Mutating a nanobody against a DUF1488 family protein

The target is a DUF1488 family protein from Rhodoplanes serenus: MTASLRFPNRSRYYDPTGRAVGFWAYDQAMEAAFFVAEGILRRLQPGMSTDEPSVLQAFDVHRDRIQAAAVKAYARGGSGAHALSDDDF

The starting nanobody, numbered sequentially along the chain like the target: QVQLQESGGGLVQAGSSLRLACAATGSISSFDSMGWYRQAPGKQRGMVAIIFSDGEIYYADSVKGRFTISRDNAKNTVYLQMNSLKPEDTATYYCHADFSPSSGGTSSYVDYWGQGTQVTVSS

Predicted structure:
């Protein structure tokens, strides 16, 4: 397939309302937004504490796996932001 | 150790222009990307414009033709020229950068965020 999701940089941020880390990719000029829930990050990094720096560190440590999961979530389709699930890992 | 400081936001009428600046200070040996993101109240943060170290530029579709990103080669400073502003451009604008620590080596780039600058566009 010709879909080419590209992650532009290491940008991500913690969304306290959703208790998730948001990050971005693009497909040509179209933005794709993703969120990975804090609970998923805790399963990737057991022992992670609940403060924002700890959650962001877990994201940074597992970034490659999270980006691979985002590609799977993107392939499922849908509009708006893509929430990652455990099955994407 | 690295800090990003945005400036240039304000309250303007639709159709006006603003120029944002983001200055980086601290121990920086190289950059991978610098750019602008925005977040309106109750909305998710989104990409606006990103300039990469090789000179490539990304613009969100909603701002193409109206916004221009540029970088000062002598300083770690990025600018966003915002023309033909619309009420939907109202948001907090955040600077983001991927910088390498001064000793570079194997660890490569770390991401940094500014505190944001408010842009409000009234109709």
């Amino acid at each position: 397939m010709t879909a080419s999701l590209r992650f532009p940089n290491r940008s991500r941020y913690y969304d306290p309302t959703g208790r998730a880390v948001g990050f971005w990719a693009y497909d040509q000029a179209m933005e794709a937004a993703f969120f990975v829930a804090e609970g998923i990050l805790r399963r990737l990094q057991p022992g992670m504490s609940t403060d924002e720096p700890s959650v962001l560190q877990a994201f940074d440590v597992h970034r490659d796996r999270i980006q691979a999961a985002a590609v799977k979530a993107y392939a499922r389709g849908g509009s708006g932001a893509h929430a990652l699930s455990d099955d994407d890992f | 150790q690295v800090q990003l400081q945005e400036s240039g936001g304000g309250l303007v009428q639709a159709g006006s222009s603003l120029r944002l600046a983001c200055a980086a200070t601290g121990s920086i040996s190289s950059f991978d990307s610098m750019g602008w993101y925005r977040q309106a109240p109750g909305k998710q943060r989104g990409m606006v414009a990103i300039i990469f170290s090789d000179g490539e530029i990304y613009y969100a579709d909603s701002v193409k033709g109206r916004f221009t990103i540029s970088r000062d080669n002598a300083k770690n400073t990025v600018y966003l020229q915002m023309n033909s502003l619309k009420p939907e451009d109202t948001a907090t604008y955040y600077c983001h950068a991927d910088f390498s620590p001064s000793s570079g080596g194997t660890s490569s780039y770390v991401d940094y965020w500014g505190q944001g600058t408010q842009v409000t566009v009234s109709s």

All structures and binding effects here come from computational prediction, not from lab measurement.

1. The first design is D98Q+D111E, both in CDR3. D98 lies against target R10 and hydrogen bonds to its backbone, while D111 touches target R10 and forms a salt bridge with R12, close to the like-charged D60. Carrying these mutations, the binder is predicted to interact far more weakly than the starting nanobody, which stays the reference. No reliable pose emerges. Both side chains get longer and one loses its charge, so this arginine-rich patch may prefer short acids.

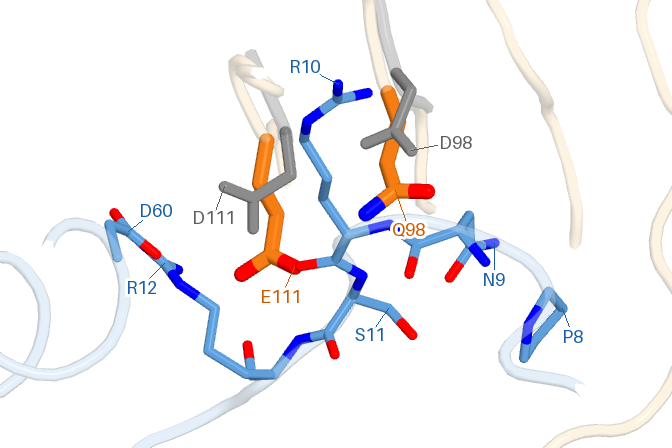
D98Q+D111E overlaid on the reference pose near target R10, R12 and D60, with old side chains gray, new ones orange and target residues blue. Each close-up shows one of several predicted models, with close polar atoms joined by dashes; the text follows the consensus of the predictions, so the two can differ.

2. D32E+I50D changes a CDR1 residue with no stable contact and a CDR2 isoleucine that rests on target P8. Predicted binding worsens sharply. E32 only grazes P8, D50 hydrogen bonds to target Y26, and binder R45 and M47 lose contacts with target W24. A charged group is probably a poor substitute for hydrocarbon against a proline ring.

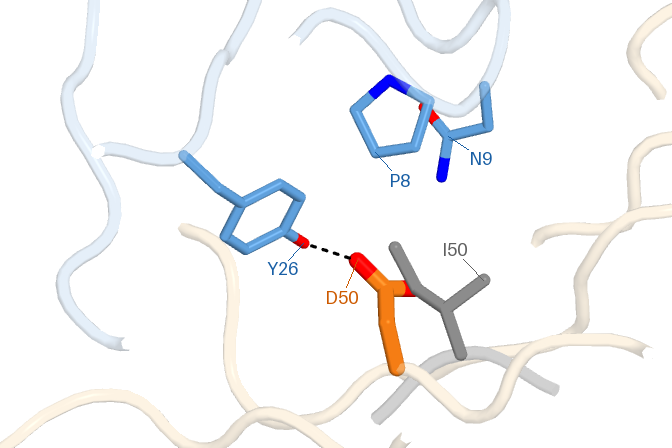
I50D with target P8, N9 and Y26.

3. Y109Q+D111Y is in CDR3, where the backbone of Y109 hydrogen bonds to target R10 and D111 pairs with target R12. Modelled engagement of the target falls steeply, and the binder finds no dependable placement. Tyrosine cannot make the salt bridge, which may account for part of the loss.

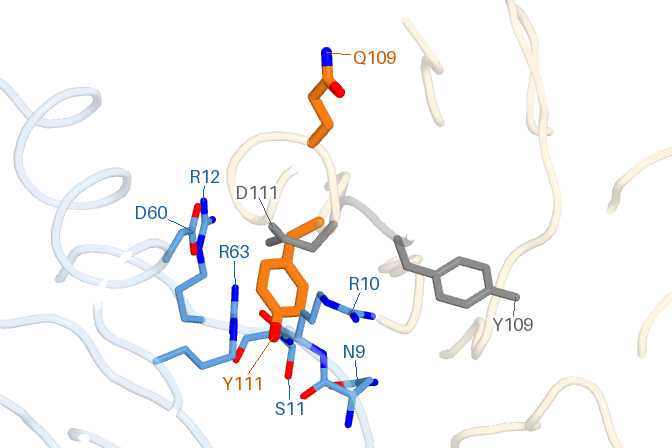
Y109Q+D111Y overlaid on the reference pose near target R10, R12, D60 and R63.

4. Y58V+D98Q replaces the CDR2 ring lying against target Y26 and A29, plus the aspartate at target R10. For predicted binding, the pair is very harmful, and the pose is uncertain. D98Q has now appeared in two poor designs, but valine also offers much less surface than tyrosine, so either could be responsible.

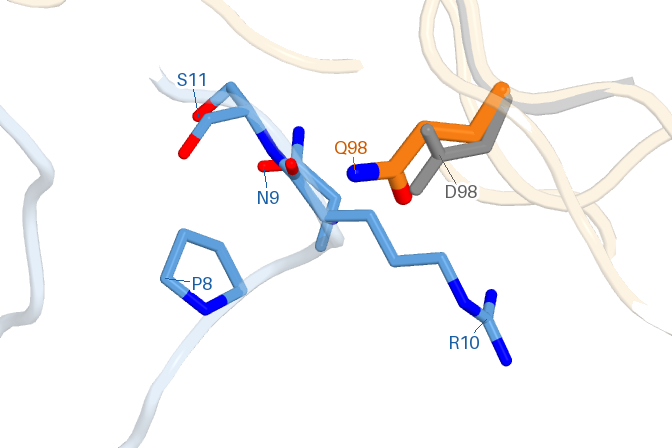
D98Q overlaid on the reference pose beside target N9, R10 and S11.

5. D32T+D111H alters the non-contacting CDR1 aspartate and the partner of target R12. With these mutations, the computed interaction is far weaker than that of the reference. The nanobody docks differently, with T32 hydrogen bonding to target N9 and touching Y26, and H111 just brushing target E31. Losing the salt bridge plausibly helps unseat the original pose.

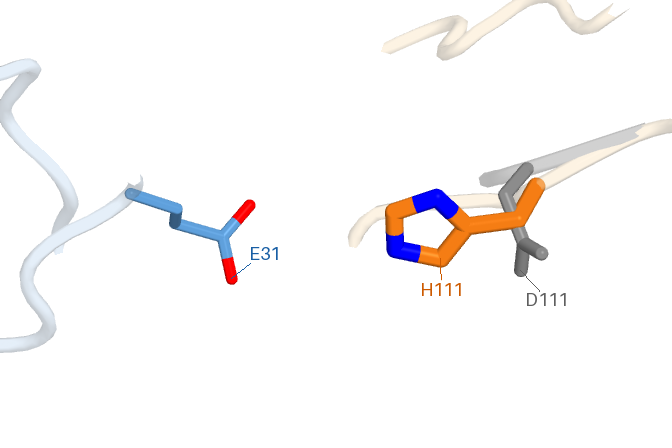
D111H near target E31, with the reference binder overlaid on the new pose.

6. Y58V+H96S takes the ring away from target Y26 and A29 and shortens the CDR3 histidine that sits against target S11. Binding is predicted to worsen greatly, with no trustworthy pose. Both side chains shrink, so lost packing is a reasonable guess.

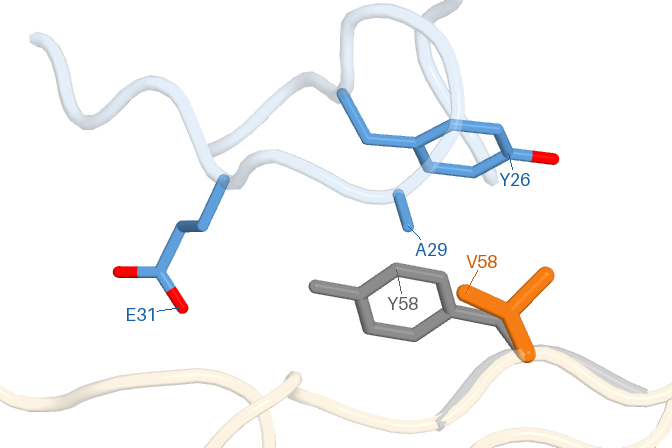
Y58V overlaid on the reference pose near target Y26, A29 and E31.

7. F52G+Y58S changes two CDR2 aromatics, F52 on target P8 and Y58 on target Y26 and A29. Predicted engagement drops heavily, and the model cannot place the binder with confidence. Glycine and serine probably leave too little nonpolar surface to cover the target's proline and tyrosine.

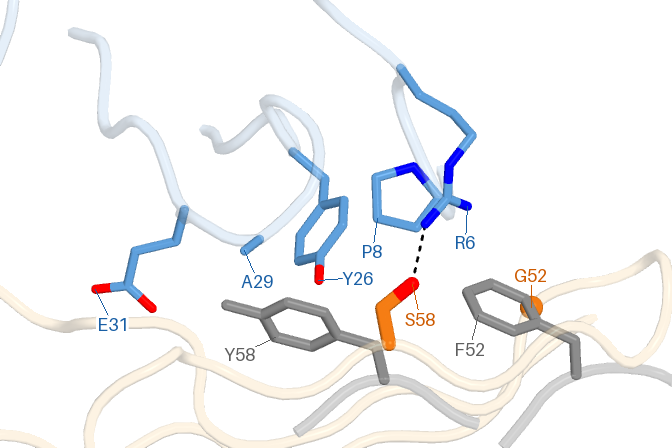
F52G+Y58S with target P8, Y26 and A29.

8. E56G+D98A removes two acids: E56 in CDR2, which only skims target Y26, and D98, which holds the backbone of target R10. The combination is strongly detrimental to computed binding. The binder adopts another pose, where G56 has no lasting contact and A98 grazes target P46. Alanine's side chain cannot hydrogen bond, and D98 had the more substantial contacts, so I suspect that mutation more.

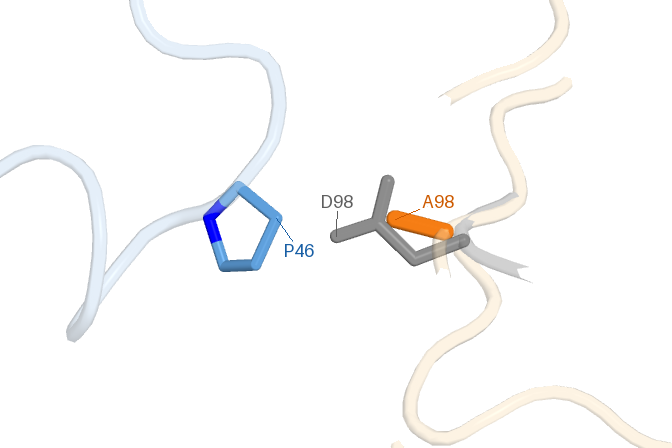
D98A near target P46, with the reference binder overlaid on the new pose.

9. F52L+E56Y replaces the phenylalanine on target P8 and the glutamate at the edge of target Y26. Carrying both, the binder has a stronger predicted interaction, and this design becomes the reference. L52 only brushes P8 and Y56 makes no consistent contact, so the new side chains do not explain the gain directly.

Around them, binder I50 gains contact with target N9, Y58 reaches target P8, and the Y59 backbone hydrogen bonds to target Y26. In CDR3, D111 moves away from target D60, and both it and Y109 lose a contact with target R10. CDR2 may simply settle better against the target.

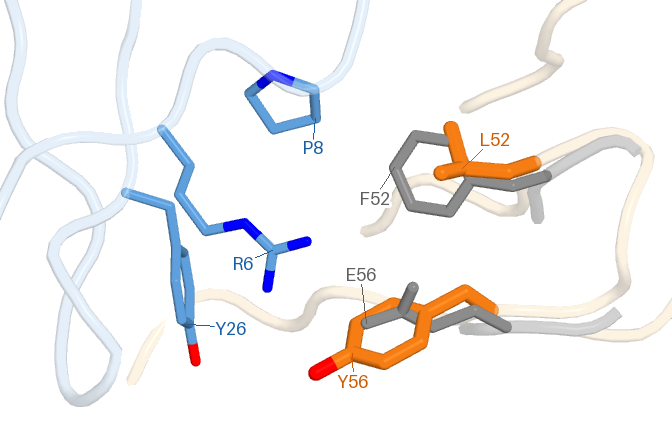
F52L+E56Y with target R6, P8 and Y26.

10. On the new reference, I50S+Y59M changes the isoleucine covering target P8 and N9 and the CDR2 residue whose backbone binds target Y26. Modelled binding worsens substantially. S50 still touches P8 and hydrogen bonds to its backbone, and the M59 backbone bonds to target R6. However, the pose shifts, breaking the hydrogen bonds from binder S33 to target N9 and from binder Y37 to target S11. As in design 2, a polar residue at 50 may be a poor replacement for isoleucine's nonpolar bulk.

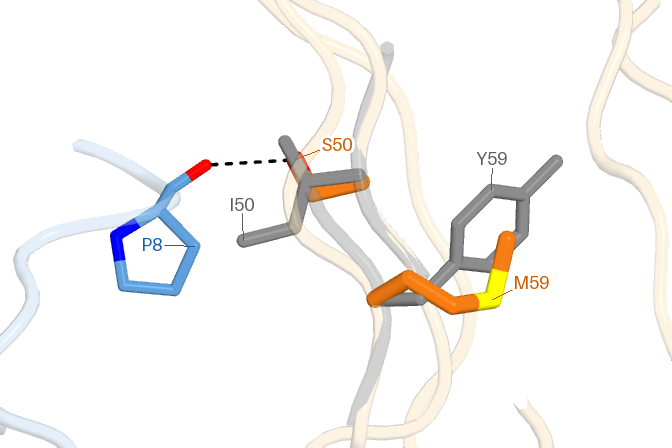
I50S+Y59M near target P8, with the reference binder overlaid on the new pose.

11. L52Y+Y59R mutates the leucine that lightly touches target P8 and, again, the backbone partner of target Y26. Engagement is predicted to fall a long way, and no convincing pose is found. A ring at 52 might undo the CDR2 adjustment, and arginine adds positive charge not far from target R6, but both ideas are speculative.

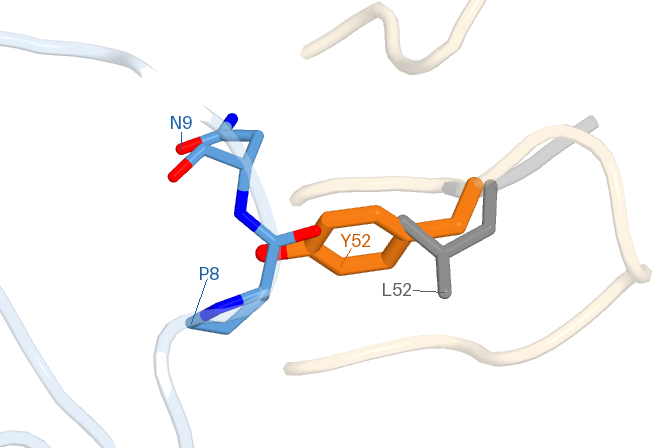
L52Y overlaid on the reference pose beside target P8 and N9.

12. L52I+D111E makes two conservative swaps, at the light contact with target P8 and the salt bridge to target R12. They are very damaging to predicted binding and leave the pose unresolved. D111E also featured in design 1, which suggests that the acid's length matters as well as its charge, though isoleucine's branching could contribute.

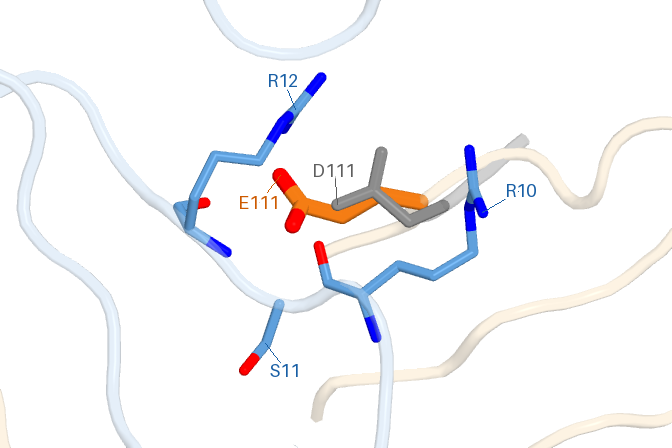
D111E overlaid on the reference pose near target R10, S11 and R12.

13. S33L+D98W replaces two hydrogen bonding residues, S33 in CDR1 at target N9 and D98 at target R10. The resulting interaction is computed to be much weaker than that of the reference, without a credible pose. Bulky hydrophobic side chains likely crowd this polar loop of the target while giving up both bonds.

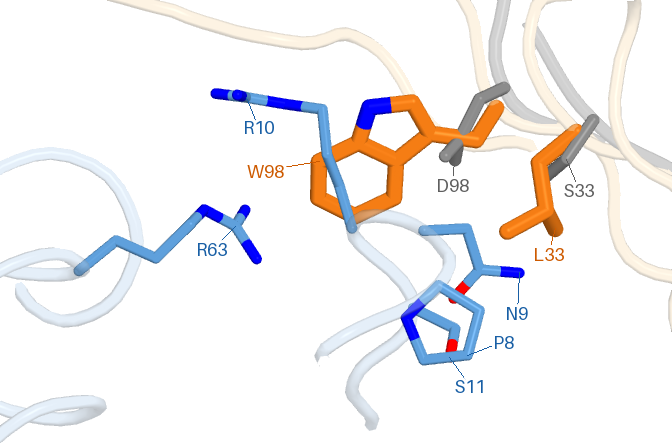
S33L+D98W overlaid on the reference pose near target N9, R10 and S11.

14. Y58M+Y59I changes the ring spanning target P8 and Y26 and its neighbor, whose backbone bonds to Y26. Predicted binding deteriorates badly, and the binder has no well-defined position. Methionine is hydrophobic but lacks a flat face, so hydrophobicity alone may not be enough at 58.

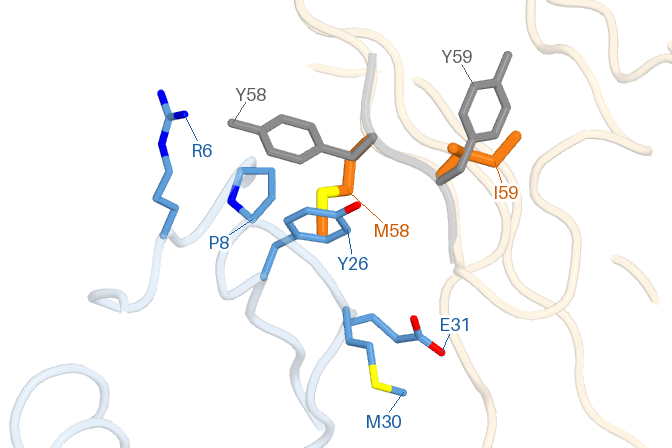
Y58M+Y59I overlaid on the reference pose near target P8, Y26 and E31.

15. Y56E+Y58F restores the original residue at 56, where tyrosine has no stable contact, and removes the hydroxyl from the ring on target P8 and Y26. Modelled engagement strengthens, making this the new reference. E56 now forms a salt bridge with target R6, and F58 lies against R6, P8 and Y26. In CDR3, Y109 gains hydrogen bonds to the backbone of target R10 and S11 and touches R12. Since E56 lacked this salt bridge at the start, the changes at 52 and 58 may be what lets it pair with R6.

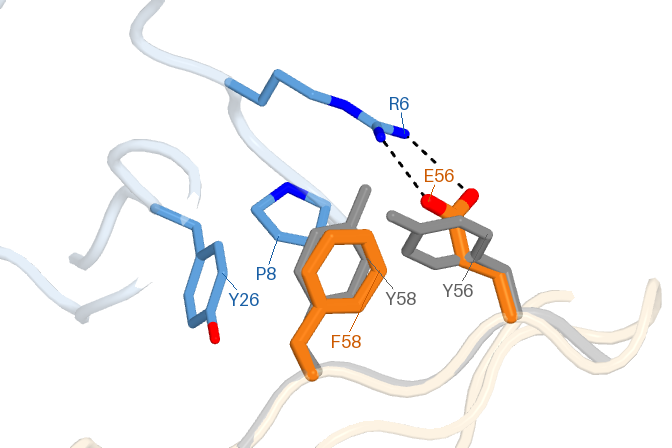
Y56E+Y58F with target R6, P8 and Y26.

16. F58T+P101S replaces the phenylalanine on target R6, P8 and Y26 and a CDR3 proline resting on target R10. For predicted binding, the pair is very costly. T58 hydrogen bonds to R6 and still touches Y26 but no longer covers P8, while S101 loses steady contact. The bond from the binder's Y59 backbone to target Y26 goes too. A new hydrogen bond apparently cannot make up for the lost packing.

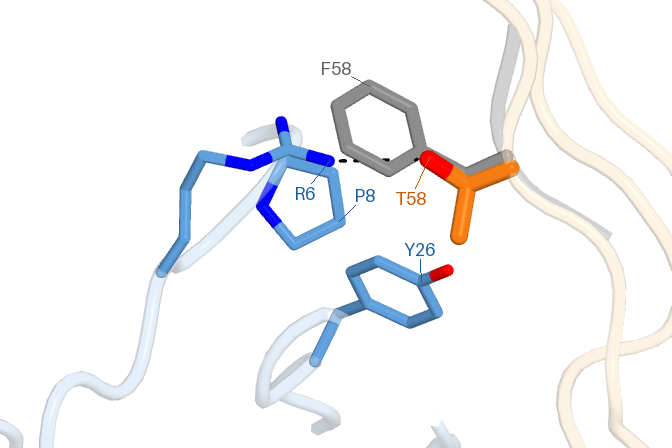
F58T with target R6, P8 and Y26.

17. Y109E+D111Y mutates a tyrosine that bonds to the backbone of target R10 and S11 and touches R10, R12, D60 and R63, along with the aspartate paired to R12. Carrying these, the binder is expected to interact far more weakly than the reference. E109 holds no regular contact. Y111 takes over much of the site, hydrogen bonding to target R10 and R63 and touching R12 and D60, but the salt bridge is gone. The patch seems to favor having both the ring and the acid in their original places.

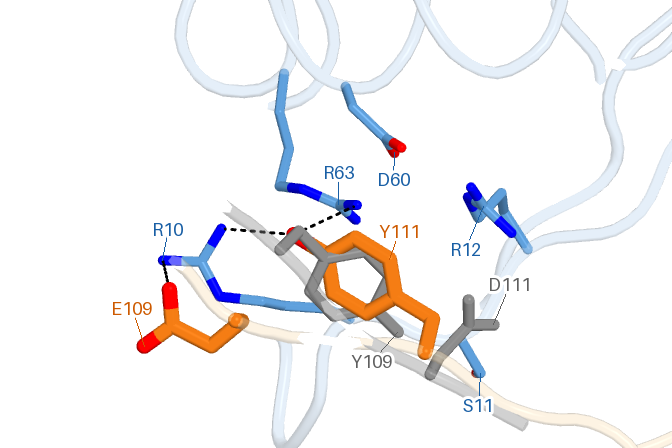
Y109E+D111Y with target R10, R12, D60 and R63.

The best overall is design 15, which differs from the start only by F52L+Y58F and is predicted to bind far better, with a confidently modelled interface: QVQLQESGGGLVQAGSSLRLACAATGSISSFDSMGWYRQAPGKQRGMVAIILSDGEIFYADSVKGRFTISRDNAKNTVYLQMNSLKPEDTATYYCHADFSPSSGGTSSYVDYWGQGTQVTVSS

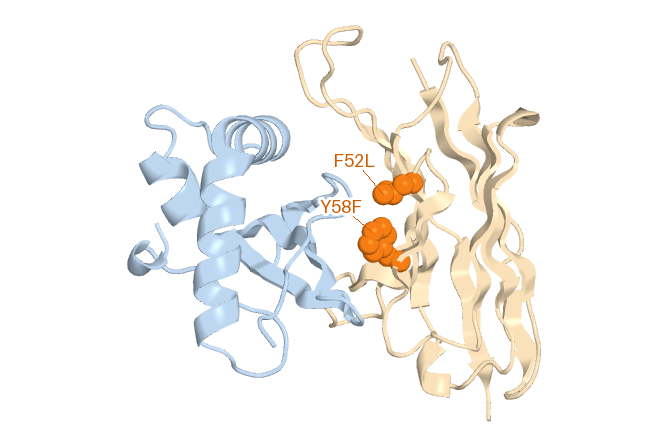
The final complex, with the target pale blue, the binder pale orange and side chains that differ from the start as orange spheres.

So what does this target want? Every design changes two residues, so single-position preferences are inferences. Around target R6, P8 and Y26, the predictions favor a nonpolar CDR2 surface with an acid at its edge: isoleucine at 50, leucine at 52, phenylalanine at 58 and glutamate at 56, with tyrosine retained at 59. Along target N9 to R12, they favor the small hydrogen bonding S33, short acids at 98 and 111, and packing from H96, P101 and Y109. The framework, never mutated here, also carries much of the modelled interface, with binder Y37, R45, M47 and W113 all against target W24.

The predictions disfavor a nonaromatic residue at 58, polar residues at 50, bulk at 33 and 98, and any tested replacement of D98 or D111, even glutamate at 111. Be wary of giving up packing or a salt bridge for a new hydrogen bond.